The target is a MarR family transcriptional regulator from an unclassified Ammoniphilus.

Target sequence: MSLNQTFMGIVAYELKKRHITIPQAIVLDTIKDRAKTIGDISKAVDLSYSTVSGIIDRLERQELVERFRDVSDKRVVFVRMTEKCLAFHSTDPFMSPDFFQEIFKGMTKEEEDRIVDSLSILQNYLEEHVKLNV

Starting minibinder sequence: SRAETRWMLRMFREPLDESEREGDYDGIAFKGALALFGVFALDPDVTPEERRAILADLRRRREAYERSR

Co-folded model of the target and the binder:
Amino acid sequence: MSLNQTFMGIVAYELKKRHITIPQAIVLDTIKDRAKTIGDISKAVDLSYSTVSGIIDRLERQELVERFRDVSDKRVVFVRMTEKCLAFHSTDPFMSPDFFQEIFKGMTKEEEDRIVDSLSILQNYLEEHVKLNV
Amino acid sequence: SRAETRWMLRMFREPLDESEREGDYDGIAFKGALALFGVFALDPDVTPEERRAILADLRRRREAYERSR
């Protein structure tokens, strides 16, 4: 199992405590700034309309999103975050320094610095590889 | 997916931006997010263009870290 897969497992575990899957979190992220139609969400997340509609149904049952009709054209249906969703996720731990603090809290300052130094070595190698492929 | 990649990028960049805005380069939040962002550059689903952007972003932040010491 790759380190990325392990990290994504930690993310999925933390989201599960909130009864949210990773696809649900991605859909919520697309409407974070403004309401969108299911068609717009479908394009943004590169999932079929029916798949996104099912995700929205689940989120609506959890009271995390709501559907509403456009004031000027009632045939158009938008999806937005509810007040409940905004209250629960106003301090999203995955976007805050606290999340990384909890993941790494058993690590010494020397270990932290060694990781950053090792990343330096790895980055230099990867940059040389990218440069050769340009 | 492209949406998952964009979401992951936001997930790493937001804590880094917040830590840098506060001038906190020594805390584990900055160092941990920087490290995991570097590992993300190795993901096979990351395109070469995305990888170049990630590596440039990491270099900029690592240089800021070095200046802060």

All structures and binding outcomes described here are computed predictions, not measurements.

The first candidate makes two swaps in the starting binder, M8W and A29F. Binder M8, in helix 1, lies against the target's F7 and M8, while A29, in helix 2, meets target P97. The predicted effect is to weaken binding, so the starting design remains the reference. The tryptophan also reaches target V11 and the phenylalanine target F100, but binder W7 loses V11 and binder M11 loses F7. The larger rings may simply displace their neighbours, though neither can be blamed separately.

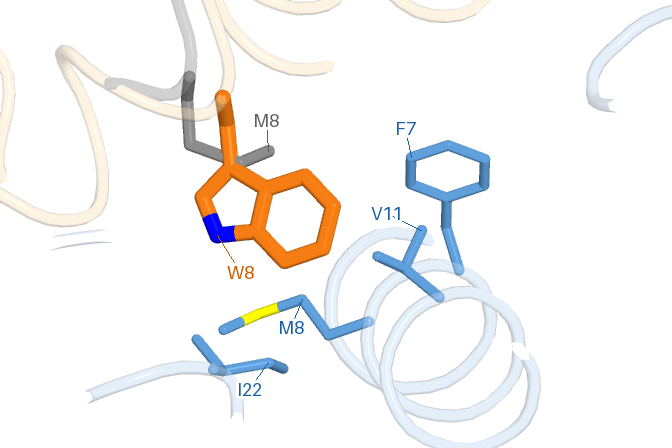
M8W beside target F7, M8, V11 and I22, with the old side chain gray, the new one orange and target residues blue. Only one of the repeated predictions is pictured each time, with dashes for its possible hydrogen bonds; the text goes by what most predictions agree on, which may be fewer bonds.

The next candidate combines S19I and R62L. S19, in helix 1, only grazes target P97, and R62, in helix 3, hydrogen-bonds to target S120 and Q123. Against the reference, the predicted advantage goes to the candidate by a wide margin. I19 settles against P97 and L62 against target L119 and Q123, while binder L58 also gains L119. Covering nonpolar surface probably outweighs the lost hydrogen bonds, although the share of each swap is unknown. Both are carried forward in the new reference.

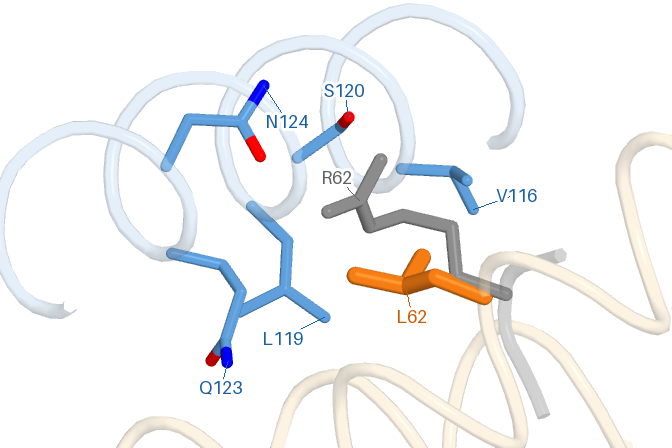
R62L with target L119, S120 and Q123.

E4A and M11V both fall in helix 1, where E4 touches target I26 and M11 now rests on target M95. In short, binding is predicted to stay about the same, and the reference stands. A4 nearly loses I26, while V11 finds target F7 and F94 in place of M95. One nonpolar contact seems able to stand in for another here.

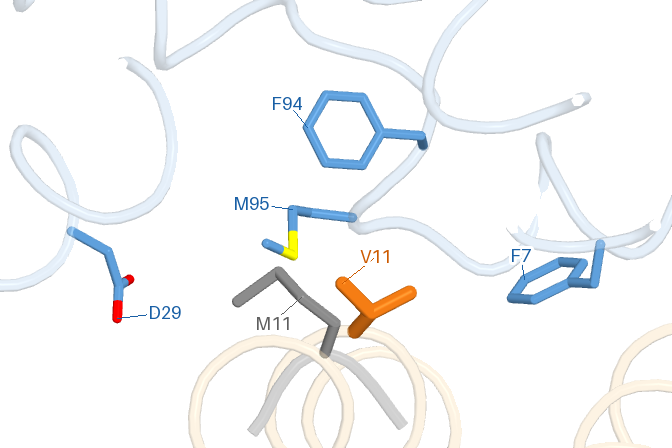
M11V among target F7, D29, F94 and M95.

W7V is paired with L58D. W7, in helix 1, spreads across target V11, L15, A25, I26 and D29, and L58, in helix 3, adjoins target L119 and Q123. I'd call the pair a loser for predicted binding, and it is set aside. V7 retains only I26, while D58 keeps the same neighbours but brings a charge next to a leucine. Either the loss of the broad indole ring or the cost of drawing a carboxylate out of water could account for the decline.

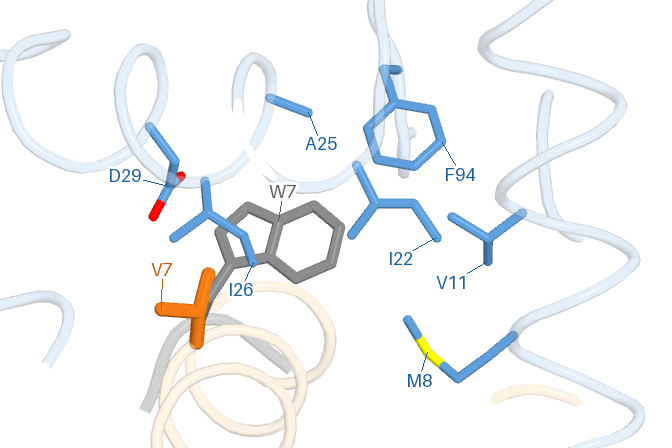
W7V with target V11, A25, I26 and D29.

Another candidate carries V39R and L58M. V39, in helix 2, touches target L3, and L58 again starts from target L119 and Q123. What these swaps do to modelled binding is weaken it greatly. R39 stays against L3, M58 keeps L119 but loses Q123, and the salt bridge from binder D26 to target K109 disappears. A long, charged side chain at a small nonpolar site is a plausible cause, but the methionine may contribute too.

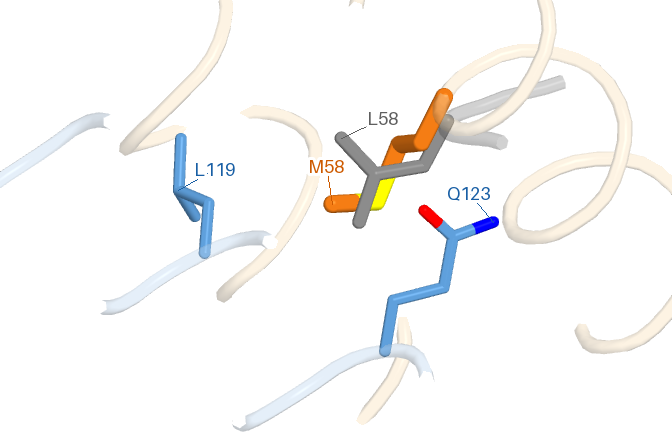
L58M beside target L119 and Q123.

A3G and D43N alter a helix 1 alanine that contacts target V45 and a loop aspartate that hydrogen-bonds to target N4. The computed comparison with the reference is a tie, and neither swap is kept. G3 merely skims V45 and its surroundings, and N43 stays near N4 without the hydrogen bond. Both original contacts appear to contribute little.

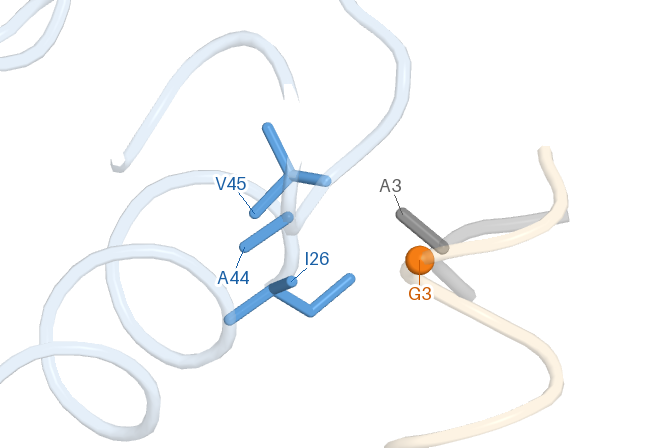
A3G near target I26, A44 and V45.

A35V and L36V sit side by side in helix 2. A35 lightly brushes target I115 and L119, whereas L36 nestles among target L3, F7, F100 and F104. The short version is that binding is expected to be worse. V35 makes firmer contact with target I115 and adds V116, but V36 no longer reaches L3 or F100. Valine may be too short for this aromatic cluster, and adjacent β-branched residues may also suit the helix poorly.

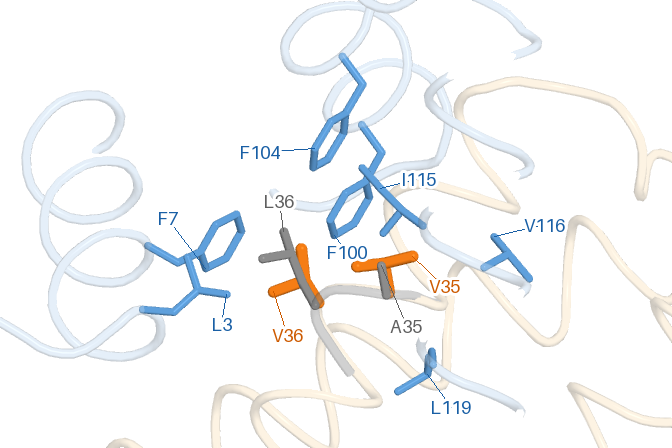
L36V and A35V with target L3, F7, F100, F104, I115 and V116.

M11K, on its own, replaces the helix 1 methionine lying against target M95. I'd call it neutral for predicted binding, so the reference is unchanged. The lysine preserves the M95 contact and forms a salt bridge with target D29, but it also approaches target K32. Attraction to the one charge may be offset by repulsion from the other.

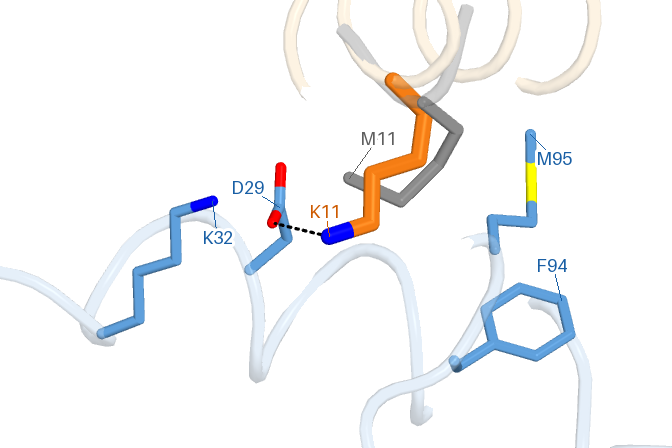
M11K with target D29, K32, F94 and M95.

P15I removes a proline within helix 1 that touches target M95, S96, P97 and F100. Its computed effect is to leave binding much as it is, and the proline stays. Isoleucine meets the same target residues, which suggests that the extra bulk finds little new surface to cover.

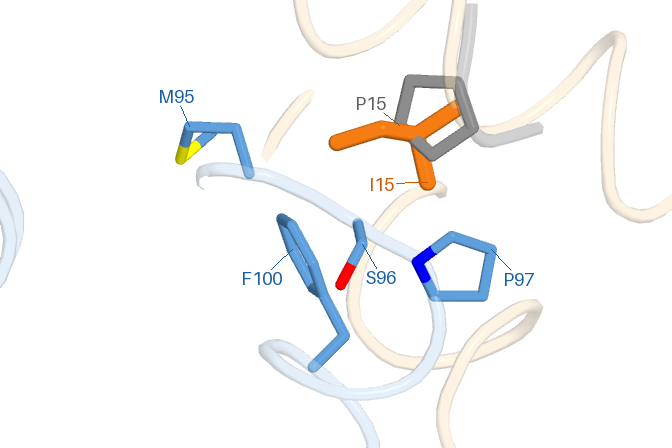
P15I against target M95, S96, P97 and F100.

R6W comes together with W7V in helix 1. R6 hydrogen-bonds to the backbone of target A44, and W7 covers the target patch of V11, L15, A25, I26 and D29. Here the predicted advantage lies heavily with the reference. W6 finds no lasting partner, and V7 holds only I26 and D29, so a tryptophan one position away does not refill the site. Both candidates containing W7V fall behind, which points to the importance of that ring, although neither tests the swap alone.

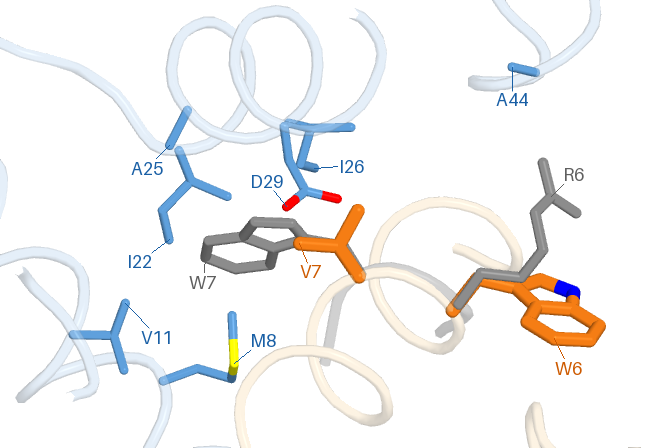
W7V and R6W with target V11, A25, I26, D29 and A44.

E22R reverses the charge of a helix 1 residue that has no persistent contact with the target. In brief, the prediction is no real change, and the swap is dropped. The arginine just grazes target P97, and the position is probably too peripheral for its charge to matter.

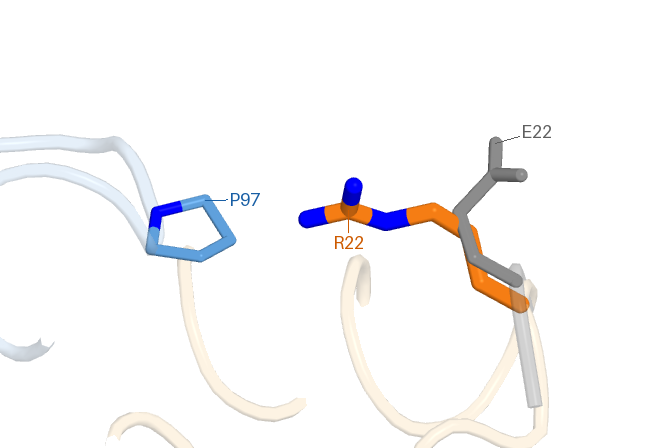
E22R near target P97.

P15V returns to the helix 1 proline that faces target M95, S96, P97 and F100. I'd call this swap a winner for predicted binding, and it joins S19I and R62L in the reference. V15 keeps S96, P97 and F100 but gives up M95. Further along the helix, binder E4 moves from target I26 to target M8 and I22, binder W7 gains I22, and binder A3 and R6 lose their contacts. The same rearrangement accompanies the neutral M11K and P15I, so it does not explain the gain. Valine, closer to proline in size, may fit this spot better than isoleucine.

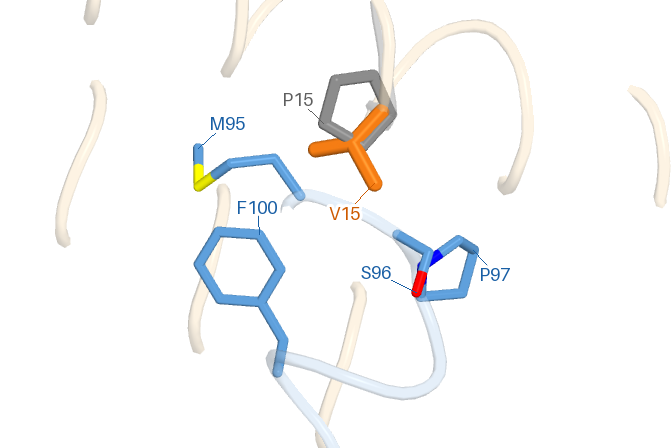
P15V against target M95, S96, P97 and F100.

On this reference, M11K is combined with Y65R. M11 still contacts target M95, and Y65, in helix 3, leans on target V116. Candidate and reference come out level in predicted binding, so neither swap is adopted. K11 again lies between target D29 and K32, while R65 keeps V116 and adds a salt bridge to target D113. Losses elsewhere, including the contact of binder I28 with target M107, may cancel any benefit from the new ion pairs.

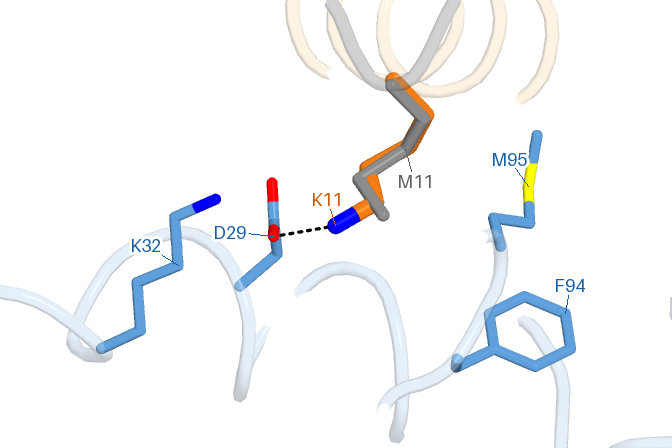
M11K amid target D29, K32, F94 and M95.

Y65R is next paired with E63D, also in helix 3. Y65 touches target V116, whereas E63 has no stable partner on the target. Put briefly, binding is expected to be about the same, and the reference holds. D63 stays out of the interface, R65 again pairs with target D113, and binder D26 loses its backbone hydrogen bond to target K109. A salt bridge at the edge of an interface competes with water, which may be why this one yields no evident gain.

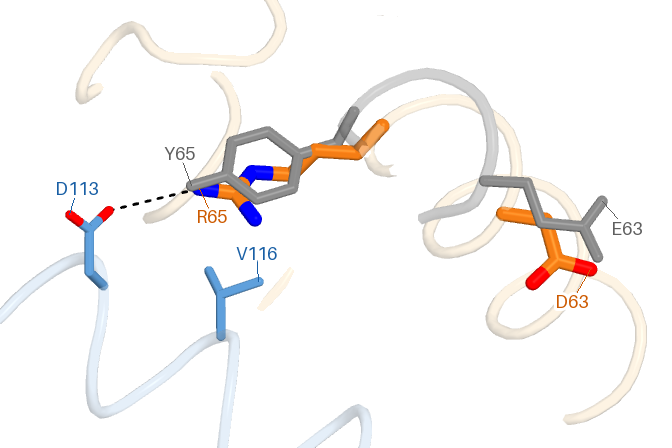
Y65R and E63D with target D113 and V116.

E4N and D26L change a helix 1 residue resting on target M8 and I22 and a loop residue tied to target K109 by a salt bridge and a backbone hydrogen bond. I'd rate the pair neutral for modelled binding, and it is not retained. Binder N4 keeps only target M8, and L26 loses both polar links, just brushing target K109 and E112. Those links seem to be dispensable.

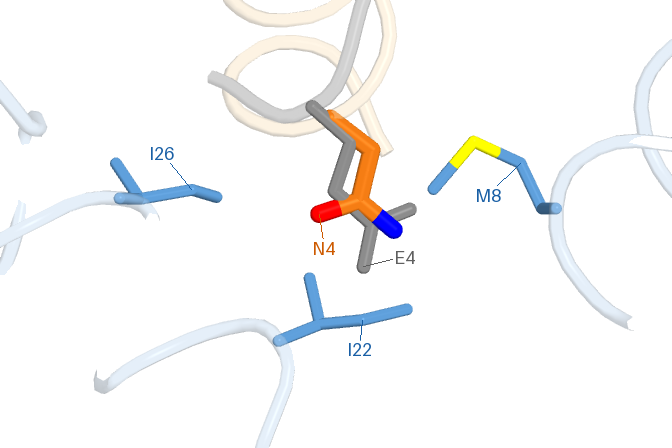
E4N beside target M8, I22 and I26.

M11K is then made alone on the reference that carries V15, again replacing the methionine next to target M95. The swap is predicted to leave binding essentially where it was, and the methionine stays. K11 retains M95, bridges to target D29 and sits close to target K32. As before, the opposing charge effects plausibly balance.

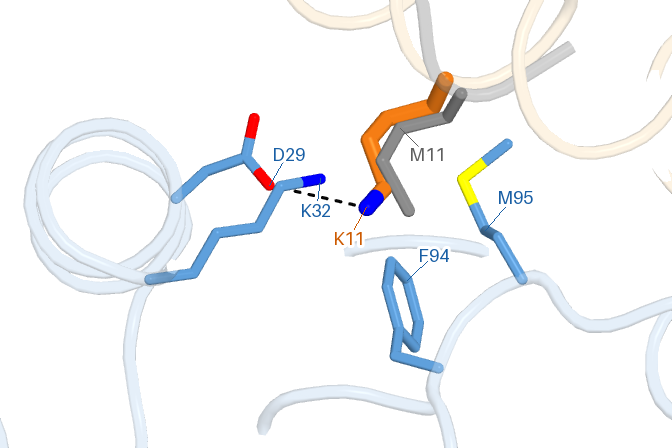
M11K alongside target D29, K32, F94 and M95.

The best design overall carries P15V, S19I and R62L. It is predicted to bind far better than the starting design, and its interface is modelled with confidence.

Final minibinder sequence: SRAETRWMLRMFREVLDEIEREGDYDGIAFKGALALFGVFALDPDVTPEERRAILADLRRRLEAYERSR

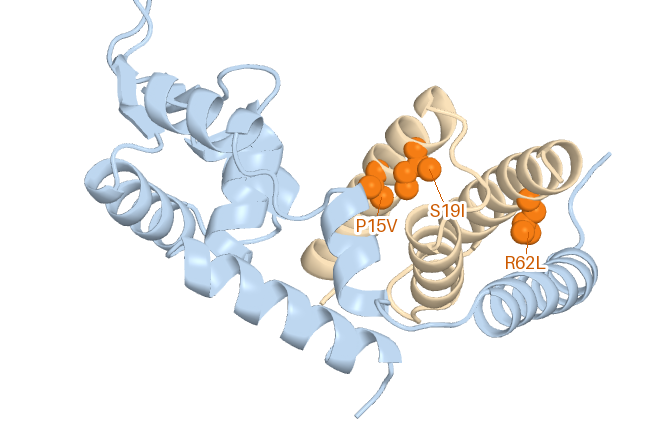
The whole final complex, with the target pale blue, the binder pale orange and the side chains that differ from the start as orange spheres.

For this target, the predictions favor nonpolar side chains sized to their sites. In binder helix 1, that means a broad aromatic ring at position 7, facing target V11, A25 and I26, a compact valine at 15 against target P97 and F100, and isoleucine at 19 beside P97. In helix 2, they favor leucine at 36 reaching target F7, F100 and F104, with a small nonpolar residue at 39 against target L3. In helix 3, they favor leucines at 58 and 62 along the target's L119 and Q123. Of these preferences, only that at position 15 rests on single swaps, and the others are inferred from pairs.

Binder positions 3, 4, 11, 22, 26, 43, 63 and 65 tolerate the swaps tried, and added salt bridges to target D29 or D113 bring no predicted gain. The paired results argue against shrinking binder W7 or L36, placing charge at 39 or 58, or putting large rings at both 8 and 29.